The target is a ParB/Sulfiredoxin domain-containing protein from Fervidicoccus, possibly a single domain of it: MSTMSIRSWRKAELLRIDEIIPAEDIEEPRLKYLLASLREKKVLHRPIIVEHRKMLVIDGHHRLRALEASGAKLVPVILADYRSDVRSVGRWMYIGSWSIDRETVLKRGLEELEHLVKRGGSRKIEAKVRNETMSIKADRLDAYISLKYSELLRRVMNELSKVPFDEGKCRSSEICLSFPELEIDDMYRIPYTSLLPPRSTLHETSLKEIEVPFKLNDLGGRF

The starting design is a 65-residue minibinder: MRFRFERDSEEFRSQVRNDRRFLRFLARRGDRAEIDEALAQASLYLTPEELAPLRRAVEAILAAR

The two are predicted to dock like this:
Amino acid sequence: MSTMSIRSWRKAELLRIDEIIPAEDIEEPRLKYLLASLREKKVLHRPIIVEHRKMLVIDGHHRLRALEASGAKLVPVILADYRSDVRSVGRWMYIGSWSIDRETVLKRGLEELEHLVKRGGSRKIEAKVRNETMSIKADRLDAYISLKYSELLRRVMNELSKVPFDEGKCRSSEICLSFPELEIDDMYRIPYTSLLPPRSTLHETSLKEIEVPFKLNDLGGRF
Amino acid sequence: MRFRFERDSEEFRSQVRNDRRFLRFLARRGDRAEIDEALAQASLYLTPEELAPLRRAVEAILAAR
């Protein structure tokens, strides 16, 4: 069957907010900025993108959380087919300049994380500190879930630049920390974990470019 | 204990809300094994008293199918 029926999903639909299942934790500064913008403009310009089989958010976690905070009952949604609408799922890396403090906290954080991950993983969490490389075997999703418990590692990561993964940029950086690339099947497993991984994926899709304005009042939001 | 939540935090409320949404989704499909898995995971951070409303909501949906 052609994907022509998927194109009928390009329309923004208003769905009940309690039917939408998030797949990533939010980042507080990004949420605060979005809330301020919504309070001022009272319009949501981009629908969130939701995978249609599990109602899993592909893009728009901060918009969803901002609408929840406003008391909205409806969410503008573009329903997507994960495999046909997402061209790639990328990942972030964390890069920056070296310092002895950063090296110390990073190494201690990696030791802490190594004790948290499940044994027998087939993928790697990788770190480069100047000319030294380190790795921890871990499964894809487990690496991100275990990171939620690693306070030291997350602290040094907050001092680093979070950028799309690029092997050349990683090599040219004094510090580079990267996690395994998540796959579609990992995304479907997230709701079963009862824990949201940190913002970890970059979904490449042209659906992100679609703008359809909705007044916050029409969504049931109050500012 | 997996991830520990402060009980009066927005993070805790958000996670309970997320689990409720997912459990209701599973209940509408009627797949008991998936429901049991999701409830078991939620029990790692919820007390039995906090989990009971989620169990009741699931059973109500299953009964109405």

The site includes the target's I21 and P22, the nearby R65 and E68, Y149, and the stretch from P191 to L196. The binder meets it with its N-terminal loop and first two helices. All structures and binding outcomes here come from computation, and none is measured. Each candidate is built on, and compared with, the best design so far, called the template.

What is the consequence of R2M with E34A for target engagement?

Prediction: Probably weaker engagement. In the template, loop residue R2 lies against the target's Y149 and makes a backbone hydrogen bond with it, while E34 in helix 2 hydrogen-bonds to the target's Y192. Both mutations remove a charge, and alanine has no side-chain group for that bond to Y192. The candidate has no reliable bound model, and the two effects cannot be separated.

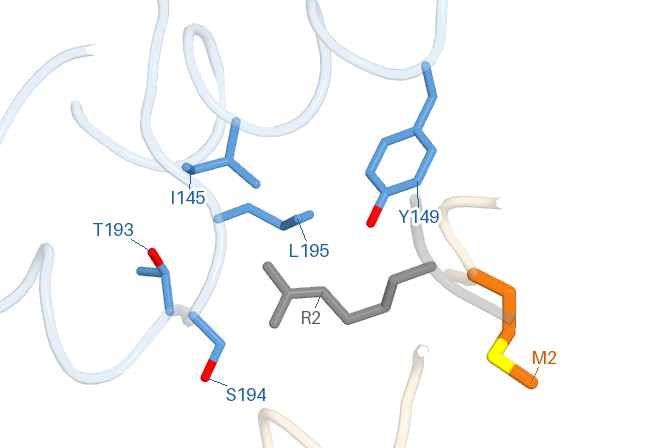
R2M near target Y149 and L195, with the old side chain gray, the new one orange and target residues blue. Throughout, dashed lines are the polar contacts of just the one model drawn; a bond that most other predictions lack is treated as absent in the text.

What does F22L do to the interaction with the target?

Prediction: It loosens the interaction. The binder's F22, in helix 1, rests against target I21, P191 and Y192. The leucine version cannot be placed with confidence. Leucine is also hydrophobic, so the inference is that this patch needs the size or flat face of a ring.

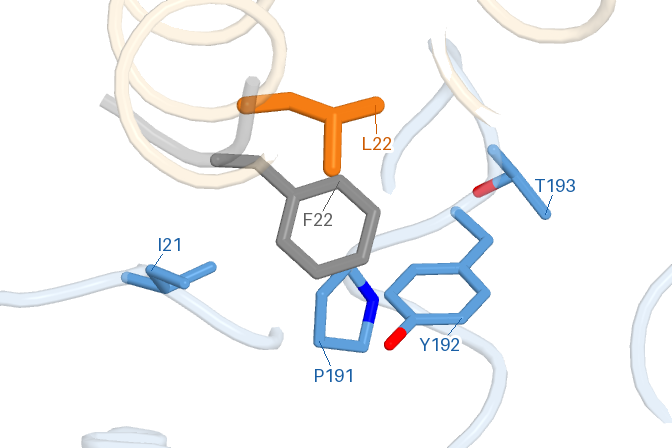
F22L with target I21, P191, Y192 and T193.

Would you expect N18W, F25Q and E34Y together to help this binder engage the target?

Prediction: No, they should hinder engagement greatly. In the template, N18 and F25 of helix 1 touch target P22 and target I21 and K54, respectively, and E34 bonds to target Y192. The mutations add bulk at 18 and 34 and trade a hydrophobic ring for an amide at 25. No dependable pose emerges, and no single mutation can be blamed.

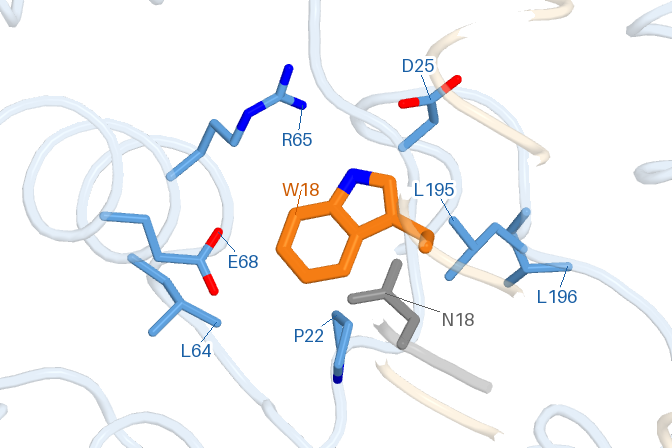
N18W with target P22, R65, E68, L195 and L196.

How does N18D affect complex formation with the target?

Prediction: Complex formation is strongly disfavoured. The binder's N18 sits against target P22, and with aspartate the bound position becomes uncertain. The shape hardly changes, which suggests that a negative charge, or the loss of the amide's hydrogen-bond donor, is costly beside this nonpolar surface.

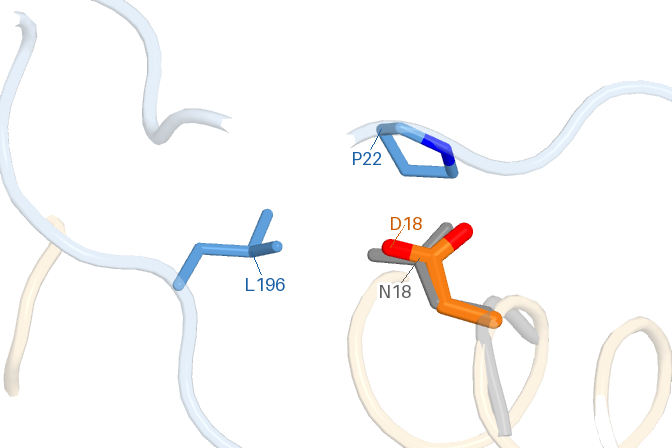
N18D laid onto the earlier design's pose, with target P22 and L196.

Would R21H tighten or loosen the grip on the target?

Prediction: Loosen it, by a wide margin. From helix 1, the binder's R21 touches target D18 and forms a salt bridge with target E68. Histidine is shorter and mostly uncharged, so it probably cannot supply that bridge. The model finds no convincing complex.

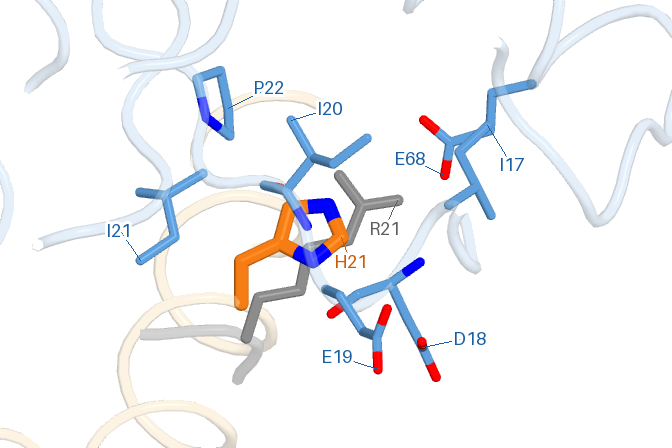
R21H with target D18, I21, P22 and E68.

What follows from R21I for target engagement?

Prediction: Probably much weaker engagement. Isoleucine puts a branched hydrocarbon where arginine meets the target's acidic D18 and E68, and again no trustworthy pose results. Together with histidine, this points to a need for reach and positive charge.

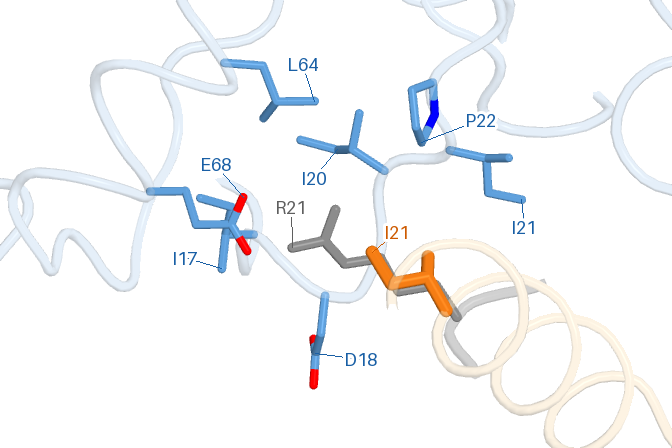
R21I with target D18, I21, L64 and E68.

What does L54Q do to the interaction?

Prediction: It tightens the interaction. Binder position 54 lies in helix 3 and makes no lasting contact with the target as either leucine or glutamine. The contacts do not explain the gain, though an effect on the binder's own fold is possible. L54Q enters the template.

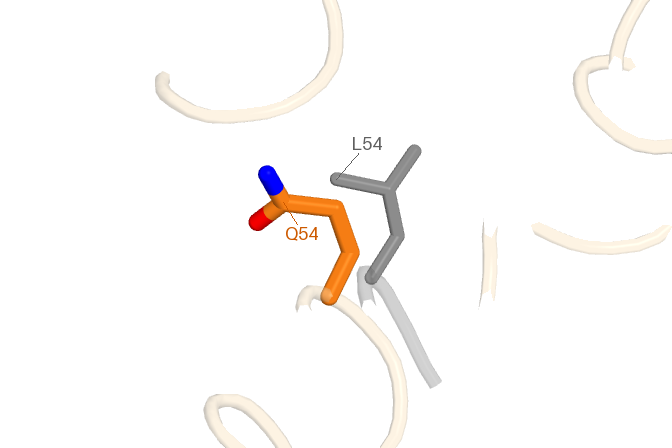
L54Q, with no target residue close enough to be drawn.

Would you expect F3L, A38L and L44Y together to help engagement?

Prediction: No, they should hinder it severely. In the binder's loop, leucine at 3 keeps target Y149 and L195 but loses K148. In helix 2, A38 only grazes target Y192, whereas L38 meets target S194; position 44 stays clear of the target. Elsewhere, the binder's E11 loses a salt bridge to target K148 and its S14 a hydrogen bond to target R65, although N18 and R21 gain packing. The interface seems to shift, but the cause is not isolated.

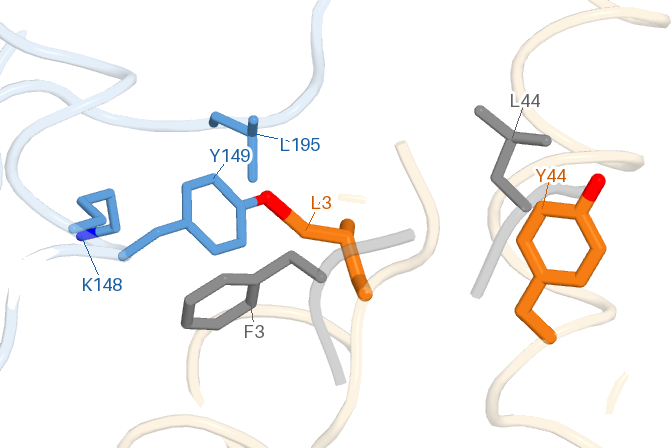
F3L and L44Y, with target K148, Y149 and L195.

How does L44Y alone affect complex formation?

Prediction: Complex formation is essentially unaffected. Neither leucine nor tyrosine at this helix 2 position holds a contact with the target. The previous loss therefore probably involves F3L, A38L or the combination. The template stays as it is.

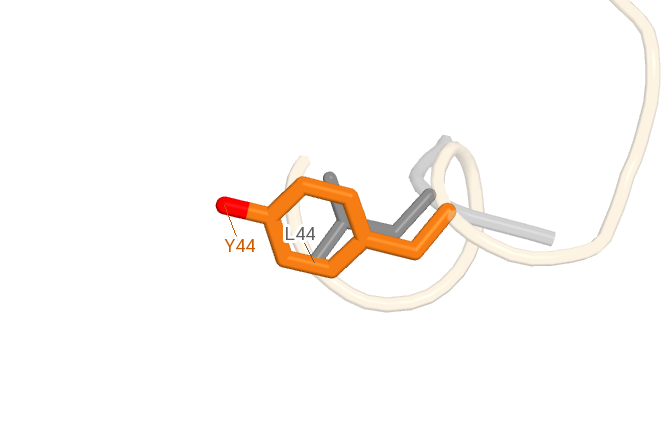
L44Y, with no target residue within drawing range.

Would E34G, A40R and L44Y together tighten or loosen the grip?

Prediction: Tighten it. All three lie in helix 2. Glycine at 34 gives up the hydrogen bond to target Y192 and merely brushes that residue, so the bond appears dispensable. Positions 40 and 44 have no steady target contact before or after. Since L44Y alone is neutral, E34G, A40R or the combination probably accounts for the gain, which the contacts leave unexplained. All three are carried forward.

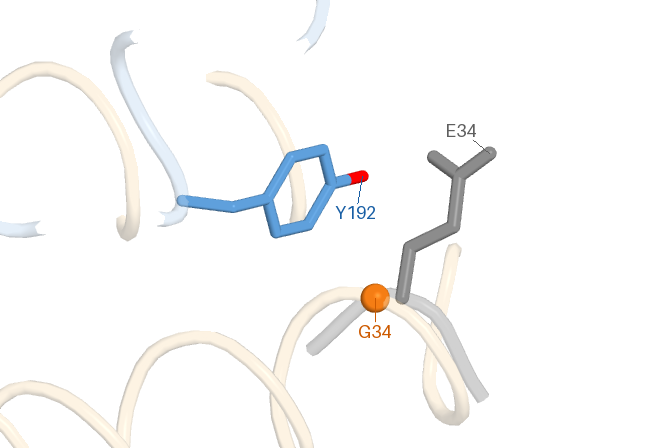
E34G beside target Y192.

What is the consequence of Q41L for target engagement?

Prediction: Probably far weaker engagement. The template's Q41, in helix 2, lies against target Y192 and T193 and hydrogen-bonds to the backbone of T193. Leucine is shorter and has no polar group to offer, and its complex cannot be modelled reliably. Glutamine's reach and amide may both matter here.

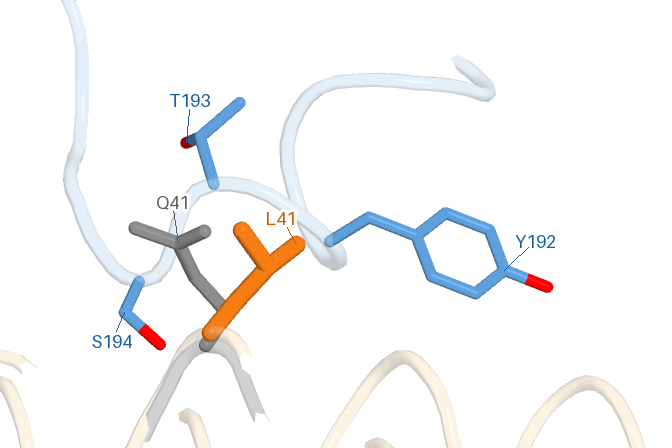
Q41L laid onto the earlier design's pose, with target Y192, T193 and S194.

What do R2T and F3L together do to the interaction?

Prediction: They loosen it. Binder position 2 only skims target Y149 with either side chain. Leucine at 3 still meets target Y149 and L195, but loses the contact with K148 and the backbone hydrogen bond to Y149. The binder's M1, R21 and F22 gain packing on target L116, E68 and I21, respectively, without a net benefit. Which mutation is responsible remains open.

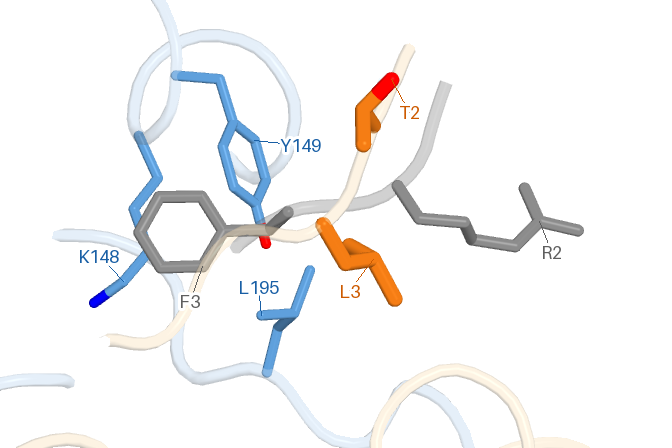
F3L and R2T, with target K148, Y149 and L195.

Would you expect Q15L to help this binder engage the target?

Prediction: Yes, it should help. The binder's Q15, in helix 1, touches target S194 and hydrogen-bonds to its backbone. Leucine gives up that bond but lies against both S194 and L195, and this hydrophobic contact plausibly outweighs the loss. The binder's loop also rearranges: R2 bonds to the backbone of target L116 and approaches the like-charged K118, while F3 loses target K148 and its backbone bond to Y149. Q15L joins the template.

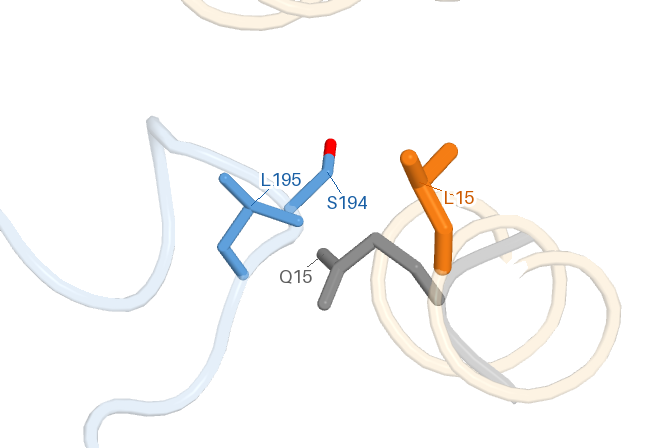
Q15L with target S194 and L195, the old binder laid onto the new pose.

How do F3I and R21N together affect complex formation?

Prediction: Complex formation is disfavoured. The template's F3 spans target I145, S146, Y149 and L195, whereas isoleucine reaches only Y149. The binder's R21 touches target P22, bonds to the backbone of I20 and pairs with E68; asparagine does none of this and just brushes target I21. The binder's N18 also loses its hold on target S194. The loss fits the other replacements of R21, although F3I may contribute.

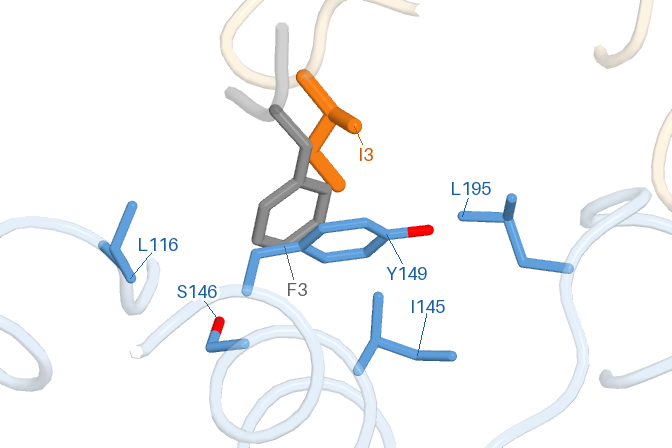
F3I with target L116, I145, S146, Y149 and L195.

Would Q41H tighten or loosen the grip on the target?

Prediction: Loosen it, greatly. Histidine lies against target Y192 just as glutamine does, but the binder's L15 loses contact with target L195. That change hardly explains so large a drop. With both leucine and histidine faring badly, position 41 seems to need glutamine's slender, flexible shape as well as its polarity.

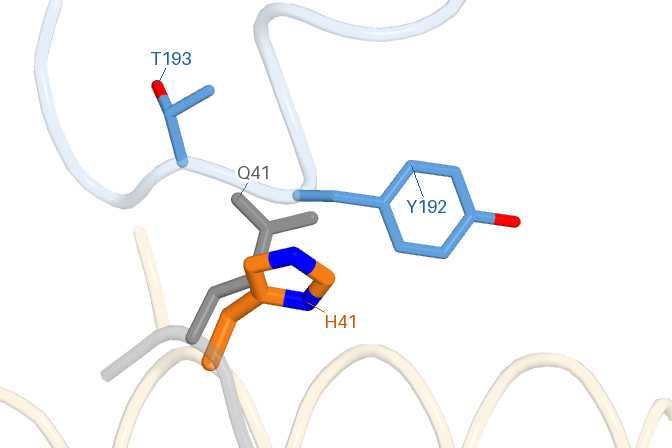
Q41H with target Y192 and T193.

What follows from F3L with D19H for target engagement?

Prediction: Probably stronger engagement. Leucine at 3 keeps only target Y149, giving up I145, S146 and L195. In helix 1, D19 hydrogen-bonds to target S194, while the mostly neutral histidine scarcely reaches it. The binder's R2 leaves target L116 and the like-charged K118, and its R29 gains a hydrogen bond to the backbone of target R53. Removing an acid from the interface or easing that repulsion might help, but neither mutation is tested alone. Both pass into the template.

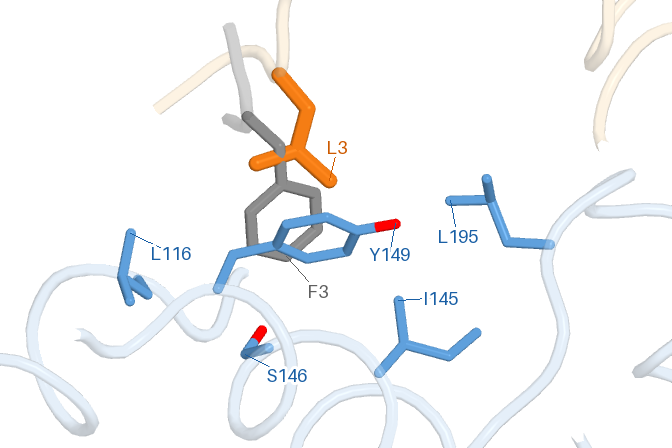
F3L with target L116, I145, S146, Y149 and L195.

What does L3Y do to the interaction?

Prediction: Nothing notable; the interaction holds. Tyrosine touches target Y149 as leucine does, and the binder's R2 gains a salt bridge with target D142 to no clear benefit. A ring seems optional at this loop position, and the template keeps leucine.

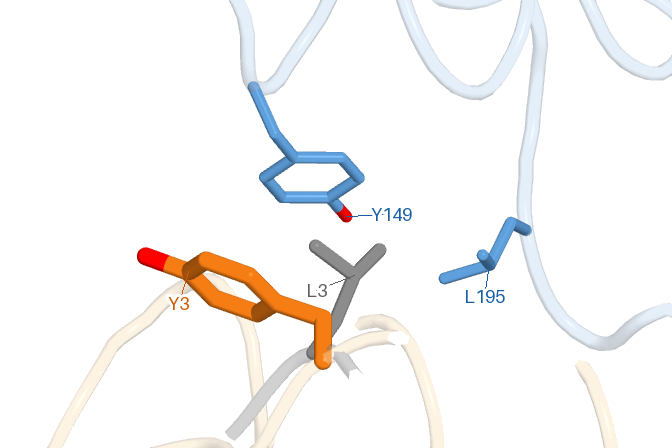
L3Y with target Y149 and L195.

The best design carries F3L, Q15L, D19H, E34G, A40R, L44Y and L54Q. It is predicted to bind far better than the starting design, with a confidently modelled interface: MRLRFERDSEEFRSLVRNHRRFLRFLARRGDRAGIDEALRQASYYLTPEELAPQRRAVEAILAAR

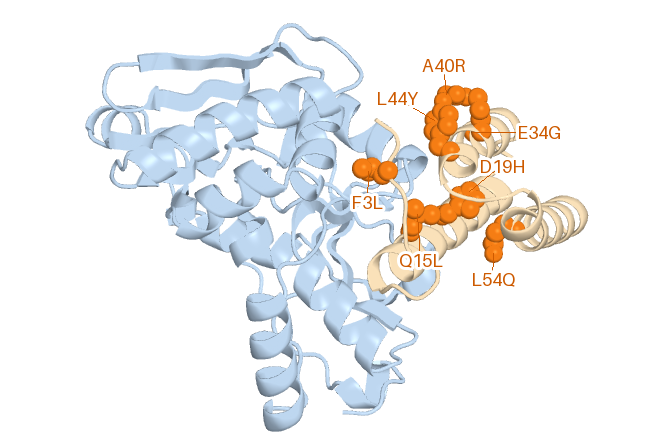
The whole final complex, with the target pale blue, the binder pale orange and side chains that differ from the start as orange spheres.

The predictions favour a binder whose first helix carries the interface. They favour an aromatic F22 against target I21, P191 and Y192, a hydrophobic L15 against target S194 and L195, and a long, positive R21 paired with target E68. At binder position 18 they favour a neutral amide, which in the best design bonds to the backbone of target S194. The binder's F25 covers target I21, K54 and M55, though it is never tested alone. In helix 2, Q41 is the preferred partner for target Y192.

The binder's loop offers a hydrophobic side chain to target Y149, with leucine and tyrosine about equal at position 3. The side-chain hydrogen bonds from binder positions 15, 19 and 34 appear expendable, and changes away from the interface, such as L54Q, can help. The predictions argue against an acid at 18, a shorter, uncharged residue at 21, leucine at 22, and leucine or histidine at 41.